Scientist: The target is the DipZ thioredoxin-like C-terminal domain-containing protein from Corynebacterium urogenitale.

Target sequence: MERAQYFSNPAGEYTAGDHDFAKVDPAELHYSLEGLWVLDRQSTRTGGDGKSSVLRLNYRAARVQLVVSGRGEVQVTFGDGSTKAFPVRSDGTIDLFKEDTQQLGELALRVTGDVELYSFTFG

Starting minibinder: HRRIEVRLSIYVEEEPDGPYIFLELYIRSPSGGEFEQNLRAADPASARRLLRIMLRNGREYIEEVLAQ

Computed backbone of the complex, before any changes:
């Protein structure tokens, strides 16, 4: 998991275990969780069937990557409504986008399968 | 001379549920581009695994900067 200071849901909810997070729009350069999530000490994964689980990120970067493990798929919806799907086959990093110039925007991220999320990388 | 600034921090910090190993990598290119990755590991084996990924990502960024 990222440091608690970048988490926009109430700070007291940033604890290991099962959660059902209320929707919170993330602050600038922060992320938030909505729906059923299971927080481990170093990562997070969706709870239940994952259909209610959304991670939101406000970014300002030319490149955003996500550090993951497991097997499944990550689906990302960008602020313009476009959606991309990224397979996860093993421990590694997914390039969510890479552009020549900094992009300011929001993304909403959903997961299917057995995927753990660790953190974002900005370039 | 072109300089690429690299900072790697690895440290242990206590949190309410126990100690964590924090991994922080920051890279700044001569053109002002920035790379930042932060990871938190609960044990040394996980820290080693996550560090390997972090260093690979950092290397790839440096290679892109040098190719410009």
């Amino acid at each position: 998991m990222e440091r608690a200071q970048y988490f926009s849901n109430p700070a007291g909810e940033y604890t290991a275990g099962d959660h059902d997070f209320a929707k919170v729009d993330p602050a600038e350069l922060h992320y938030s969780l909505e729906g059923l999530w299971v927080l481990d000490r170093q990562s997070t994964r969706t709870g239940g069937d994952g259909k209610s689980s959304v991670l939101r990120l406000n970014y300002r970067a030319a490149r955003v990557q996500l550090v993951v493990s497991g097997r499944g798929e990550v689906q990302v919806t960008f602020g313009d409504g476009s959606t991309k799907a990224f397979p996860v086959r093993s421990d590694g990093t997914i390039d969510l986008f890479k552009e020549d110039t900094q992009q300011l925007g929001e993304l909403a991220l959903r997961v299917t399968g057995d995927v753990e999320l660790y953190s974002f990388t900005f370039g | 001379h072109r300089r690429i600034e690299v900072r790697l921090s690895i440290y242990v910090e206590e949190e309410p549920d126990g100690p964590y190993i924090f991994l922080e990598l920051y890279i700044r290119s001569p053109s002002g581009g920035e790379f930042e990755q932060n990871l938190r590991a609960a044990d040394p084996a996980s820290a080693r695994r996550l560090l390997r990924i972090m260093l690979r990502n950092g290397r790839e960024y440096i290679e892109e900067v040098l190719a410009q």

Colleague: Every structure and effect here comes from computational prediction, with no binding measured.

Scientist: What does L50I do in the binder's helix?

Colleague: Predicted binding is weaker. Leu50 rests against the target's Tyr118, whereas the isoleucine mutant has no reliable pose. Branching next to the backbone may suit this helical site poorly. The starting design remains the current lead.

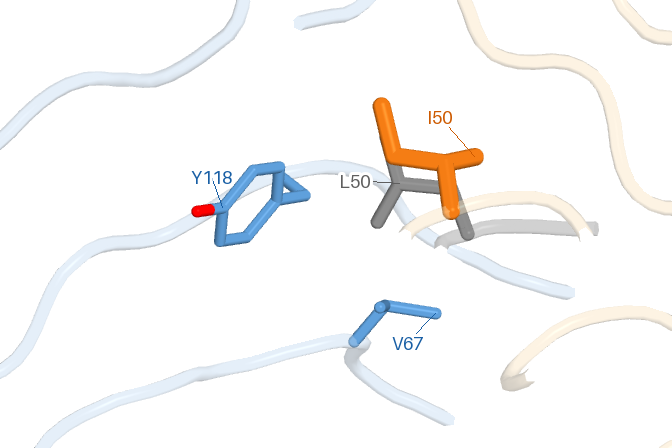
L50I near target Val67 and Tyr118, with the old side chain gray, the new one orange and target residues blue. Dashes in these pictures mark polar contacts in a single prediction; the text counts only contacts that most of the models share.

Scientist: And A41L, in the third strand?

Colleague: The modelled interface improves, making this the current lead. Ala41 only grazes the target's Gln42, while leucine packs against both Gln42 and Tyr118, probably filling space that a methyl group leaves empty.

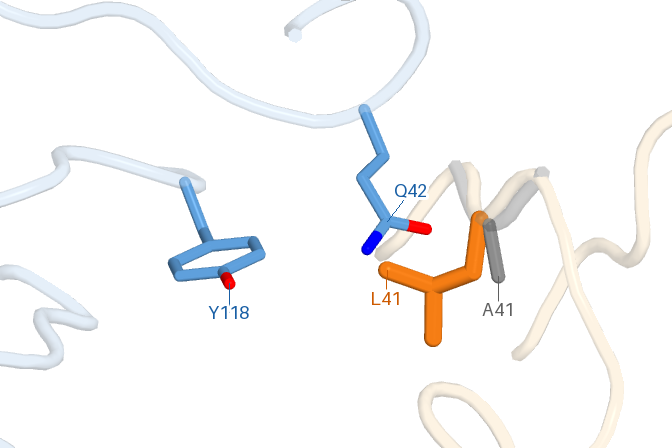
A41L beside target Gln42 and Tyr118.

Scientist: How about S46T with M54Q, both in the helix?

Colleague: Predicted affinity is much higher, and both carry forward. Thr46 keeps serine's hydrogen bond to the target's Gln42 and, with its extra methyl, adds packing on Gln42 and Tyr118. Neither methionine nor glutamine at 54 makes a steady target contact here. Threonine offers the visible explanation, but neither edit appears alone.

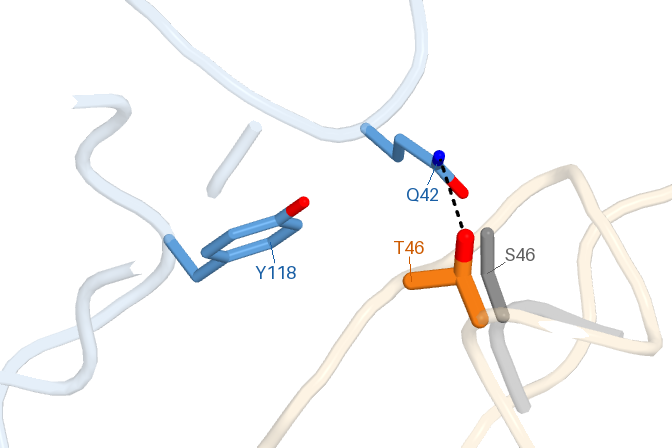
S46T beside target Gln42 and Tyr118.

Scientist: What happens with E64I, late in the helix?

Colleague: Predicted binding is far weaker, so Glu64 stays. It forms salt bridges with the target's Arg63 and Lys98. Isoleucine cannot pair with those positive charges, which may be why the mutant has no dependable pose.

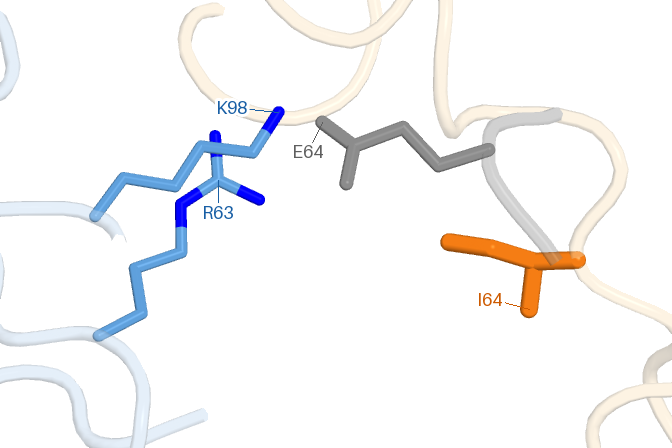
E64I laid onto the earlier design's pose, near target Arg63 and Lys98.

Scientist: What about F35Q, in the third strand?

Colleague: It raises predicted affinity and joins the current lead. Glutamine packs on the target's Thr121 as phenylalanine does, so a ring seems unnecessary. The binder's Asn57 shifts its hydrogen bond from target Thr93 to Gln65, while binder Gln37 loses contacts. That exchange doesn't clearly explain the gain.

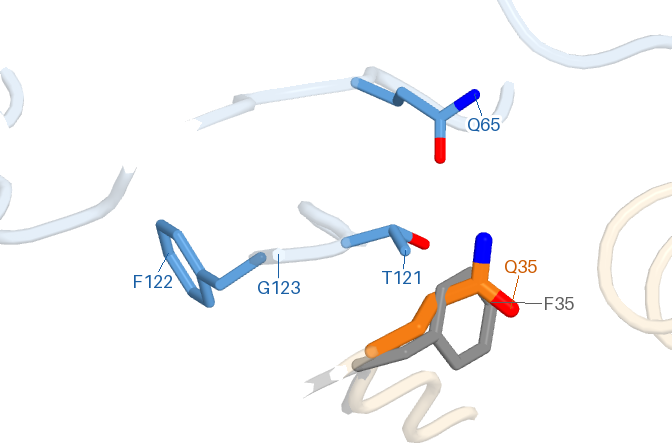
F35Q with target Gln65, Thr121, Phe122 and Gly123.

Scientist: And Y61T, in the helix?

Colleague: The modelled interface deteriorates sharply, so Tyr61 stays. Both side chains merely brush the target's Arg63, and the binder's Asn57 switches back to target Thr93. The contacts hardly account for such a drop; perhaps tyrosine supports the binder's own fold.

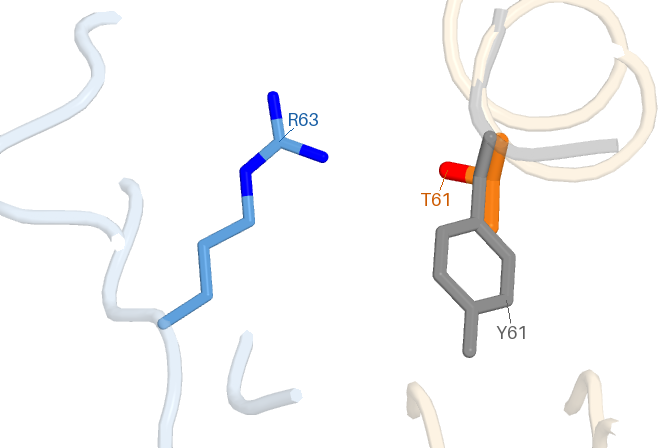
Y61T near target Arg63.

Scientist: What does reversing a second-strand charge with E24K do?

Colleague: Predicted affinity is essentially unchanged, and the current lead stands. Lysine gives up glutamate's salt bridge to the target's Arg3, and the binder's Tyr11, Glu13 and Phe22 also lose hold of that arginine. This cluster apparently contributes little overall.

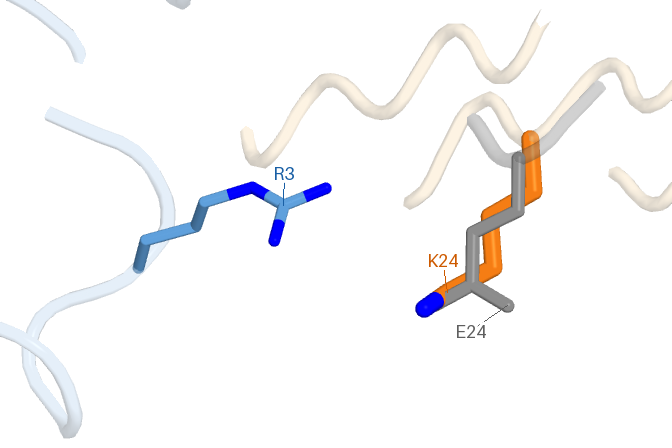
E24K near target Arg3.

Scientist: How do Q35W and E36F fare together in the third strand?

Colleague: Predicted binding is about the same, so neither is kept. Trp35 still packs on the target's Thr121, adding Gly123 and a hydrogen bond to Gln65. Phe36 retains the backbone hydrogen bond to target Phe122 and packs against it too. Losses elsewhere, including binder Leu50's contact with target Val67, may offset these additions.

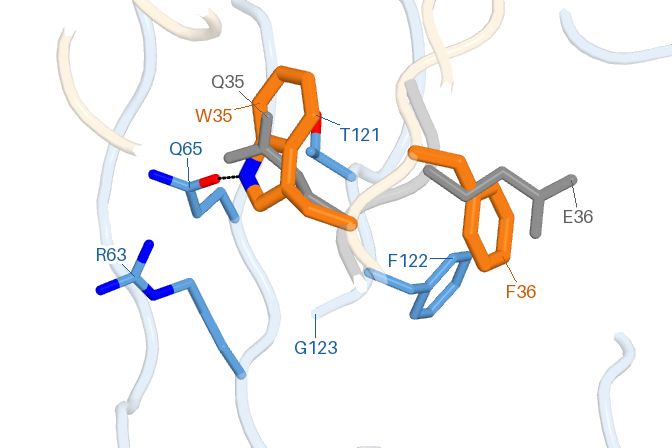
Q35W and E36F with target Arg63, Gln65, Thr121, Phe122 and Gly123.

Scientist: And N38M, further along that strand?

Colleague: Predicted affinity is lower, so Asn38 remains. Methionine preserves the backbone hydrogen bond to the target's Ser119 and adds packing on Arg3. The contacts leave the decline unexplained.

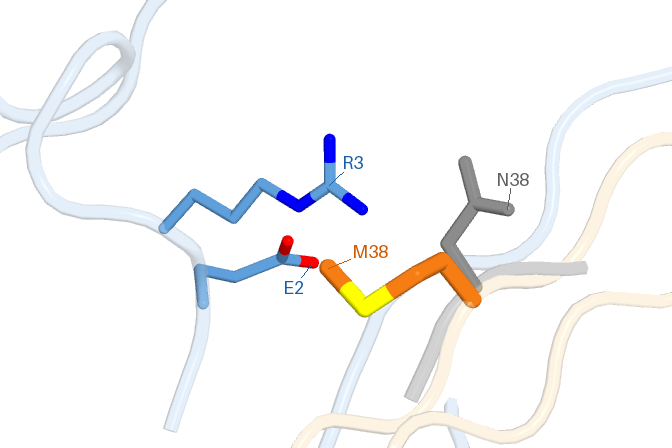
N38M near target Glu2 and Arg3.

Scientist: What about Y20S and E34K in the strands, plus N57D in the helix?

Colleague: Predicted binding weakens greatly, and none carries forward. Serine loses Tyr20's hydrogen bond and packing with the target's Arg41. Lys34, like glutamate, scarcely reaches the target, and Asp57 bonds to target Thr93 instead of Gln65. Losing the ring against arginine is a plausible cost, but the edits can't be separated.

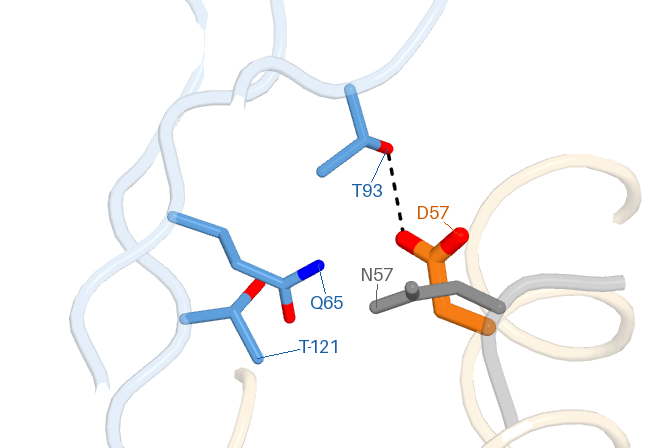
N57D with target Gln65, Thr93 and Thr121.

Scientist: And E5R, L23Y and E36Y, one in each strand?

Colleague: The modelled interface improves, and this mutant becomes the current lead. Positions 5 and 23 make no steady target contact before or after, and Tyr36 keeps the backbone bond to target Phe122. The gains lie elsewhere: binder Asp17 and Arg40 gain hydrogen bonds to target Arg41, and binder Gln54 packs on target Val67. The effect may be indirect, and no single edit can be credited.

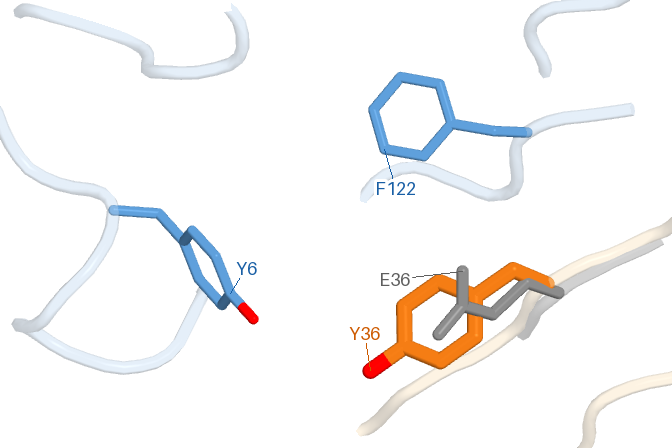
E36Y beside target Tyr6 and Phe122.

Scientist: What comes of A42Y, in the loop before the helix, with Q54T?

Colleague: Predicted affinity falls steeply, so both are dropped. Tyr42 keeps alanine's contacts and adds a hydrogen bond to the target's Arg41, but binder Asp17, Pro19 and Tyr20 lose hydrogen bonds to it, suggesting crowding. The shorter Thr54 loses glutamine's packing on target Val67 and its bonds to Thr93 and Thr121. Either edit could be responsible.

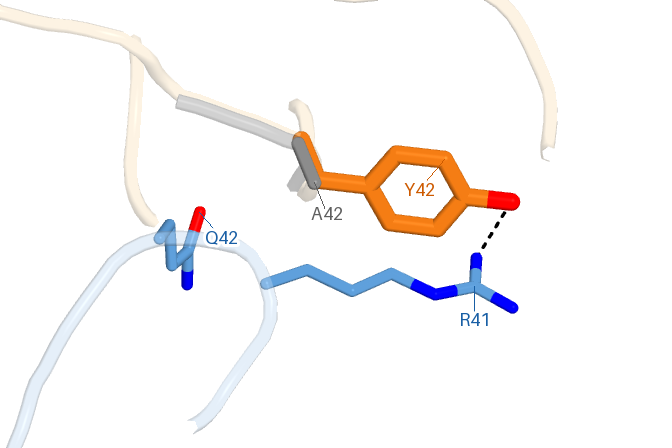
A42Y beside target Arg41 and Gln42.

Scientist: What does N57R do alone?

Colleague: It gives weaker predicted binding, so Asn57 stays. Arginine trades the hydrogen bond to the target's Gln65 for packing on Thr93 and a salt bridge to Asp95. The binder's Gln54 slips off target Val67, and its Glu64 swaps target Lys98 for Arg63. The long side chain may disturb how the helix sits.

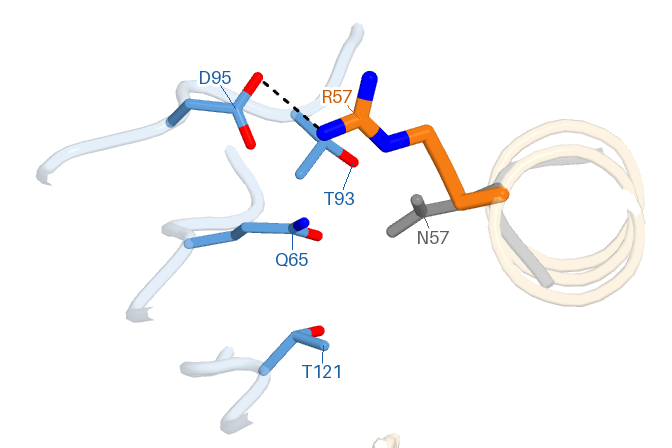
N57R with target Gln65, Thr93, Asp95 and Thr121.

Scientist: How about L39T in the third strand, with I53T and N57L?

Colleague: The modelled interface deteriorates badly, leaving the current lead in place. Position 39 makes only glancing contacts either way. Thr53 loses isoleucine's packing on the target's Asp91 and Gly92, while Leu57 packs on Thr93 and Thr121 but cannot hydrogen-bond to Gln65. Binder Asn38 also loses its backbone bond to target Ser119. Strand and helix both seem to shift, with no single culprit identifiable.

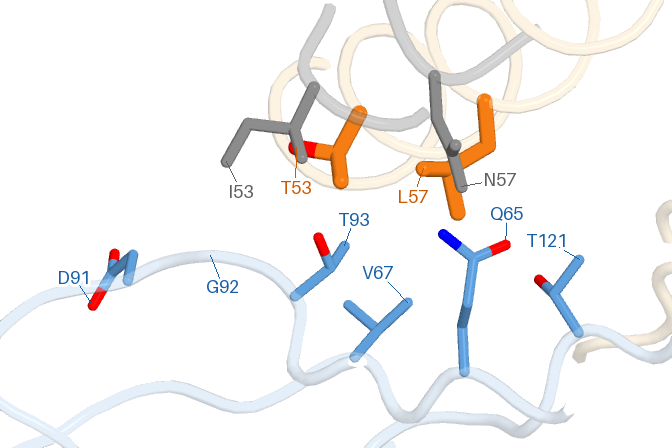
N57L and I53T with target Gln65, Val67, Asp91, Gly92, Thr93 and Thr121.

Scientist: And D43Y, just before the helix?

Colleague: Predicted affinity is much lower, so Asp43 is retained. Its backbone hydrogen bond to the target's Gln42 disappears with tyrosine, as do those from binder Asp17 and Pro19 to target Arg41. Aspartate often caps the start of a helix, so it may hold this loop in shape.

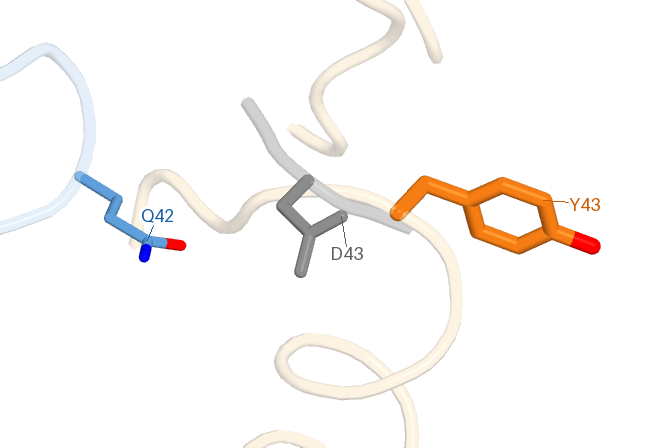
D43Y near target Gln42.

Scientist: What about F22L in the second strand, with L50F and N57T?

Colleague: Together they weaken predicted binding and are set aside. Leu22 loses phenylalanine's packing on the target's Arg3, and Thr57 loses the bond to Gln65. Phe50 keeps leucine's contacts with target Val67 and Tyr118 and extends to Val68, Ser69 and Asp91. That broader contact doesn't rescue the combination, though its own effect is unknown.

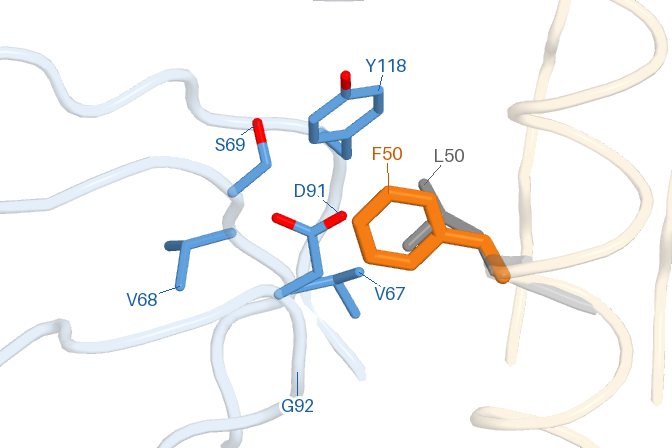
L50F with target Val67, Val68, Ser69, Asp91, Gly92 and Tyr118.

Scientist: And R49N, in the helix?

Colleague: Predicted affinity holds about level, and the current lead keeps Arg49. Its salt bridge to the target's Asp91 becomes a hydrogen bond with asparagine, suggesting that a neutral polar partner suffices.

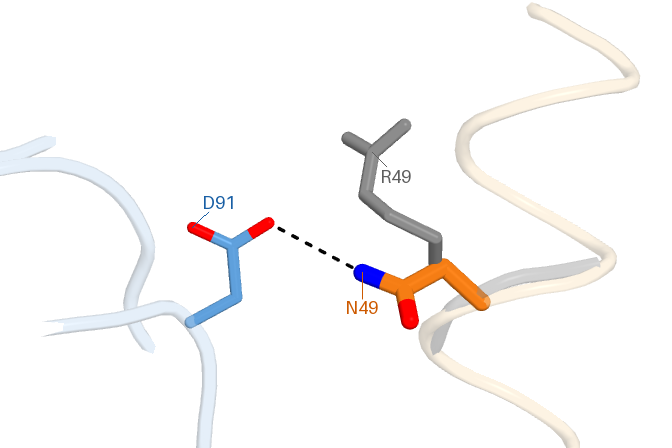
R49N beside target Asp91.

Scientist: What happens with R7E and Y23E in the strands, plus Y61F?

Colleague: Predicted binding is far weaker, so none is adopted. Positions 7 and 23 have no steady target contact in either form, and Phe61 only skims the target's Arg63. Yet binder Asp17 and Arg40 lose hydrogen bonds to target Arg41, and binder Gln54 leaves target Val67. A change in the binder's fold or charge could be responsible, but the direct contacts don't say.

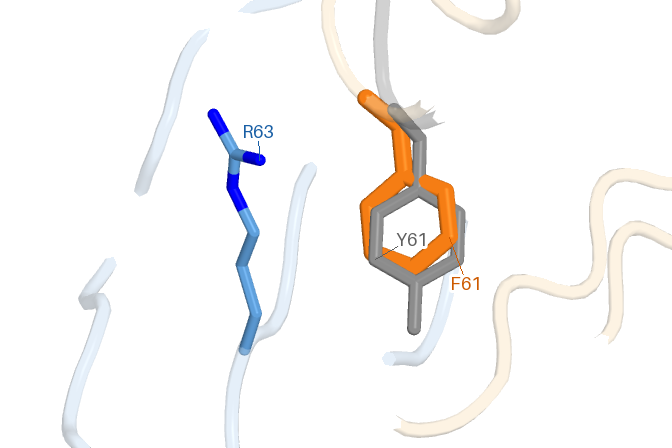
Y61F near target Arg63.

Scientist: Which design is best overall?

Colleague: The one carrying E5R, L23Y, F35Q, E36Y, A41L, S46T and M54Q. Its predicted binding is much stronger than the starting design's, and its interface is modelled with confidence.

Final sequence: HRRIRVRLSIYVEEEPDGPYIFYELYIRSPSGGEQYQNLRLADPATARRLLRIQLRNGREYIEEVLAQ

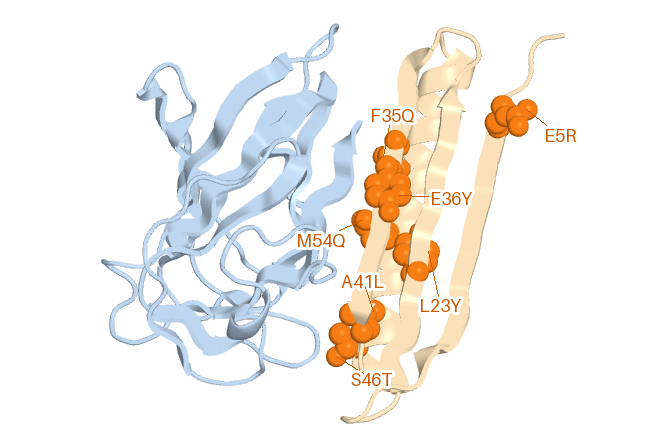
The final complex, with the target pale blue, the binder pale orange and side chains that differ from the start as orange spheres.

Scientist: So what does this target want from a binder?

Colleague: The predictions favor a strand that makes backbone hydrogen bonds from binder positions 36 and 38 to target Phe122 and Ser119, with glutamine at 35 and asparagine at 38. Around target Gln42 and Tyr118, they favor snug packing from binder Leu41 and Leu50, with Thr46 supplying both a methyl and a hydroxyl. Target Arg41 and Gln42 are best met by the binder's Tyr20, a small Ala42 and Asp43.

Along the binder's helix, the preferred set is hydrophobic Ile53, polar Gln54 and Asn57, and acidic Glu64 facing target Lys98. Support for the residues at 20, 42, 46, 53 and 54 comes only from combined edits. The salt bridges from binder positions 24 and 49 look dispensable.

The predictions argue against isoleucine at 50 or 64, methionine at 38, tyrosine at 43, arginine at 57 and threonine at 61, even though Tyr61 hardly meets the target. They also discourage adding contacts at the expense of the backbone hydrogen bonds and helix packing already in place.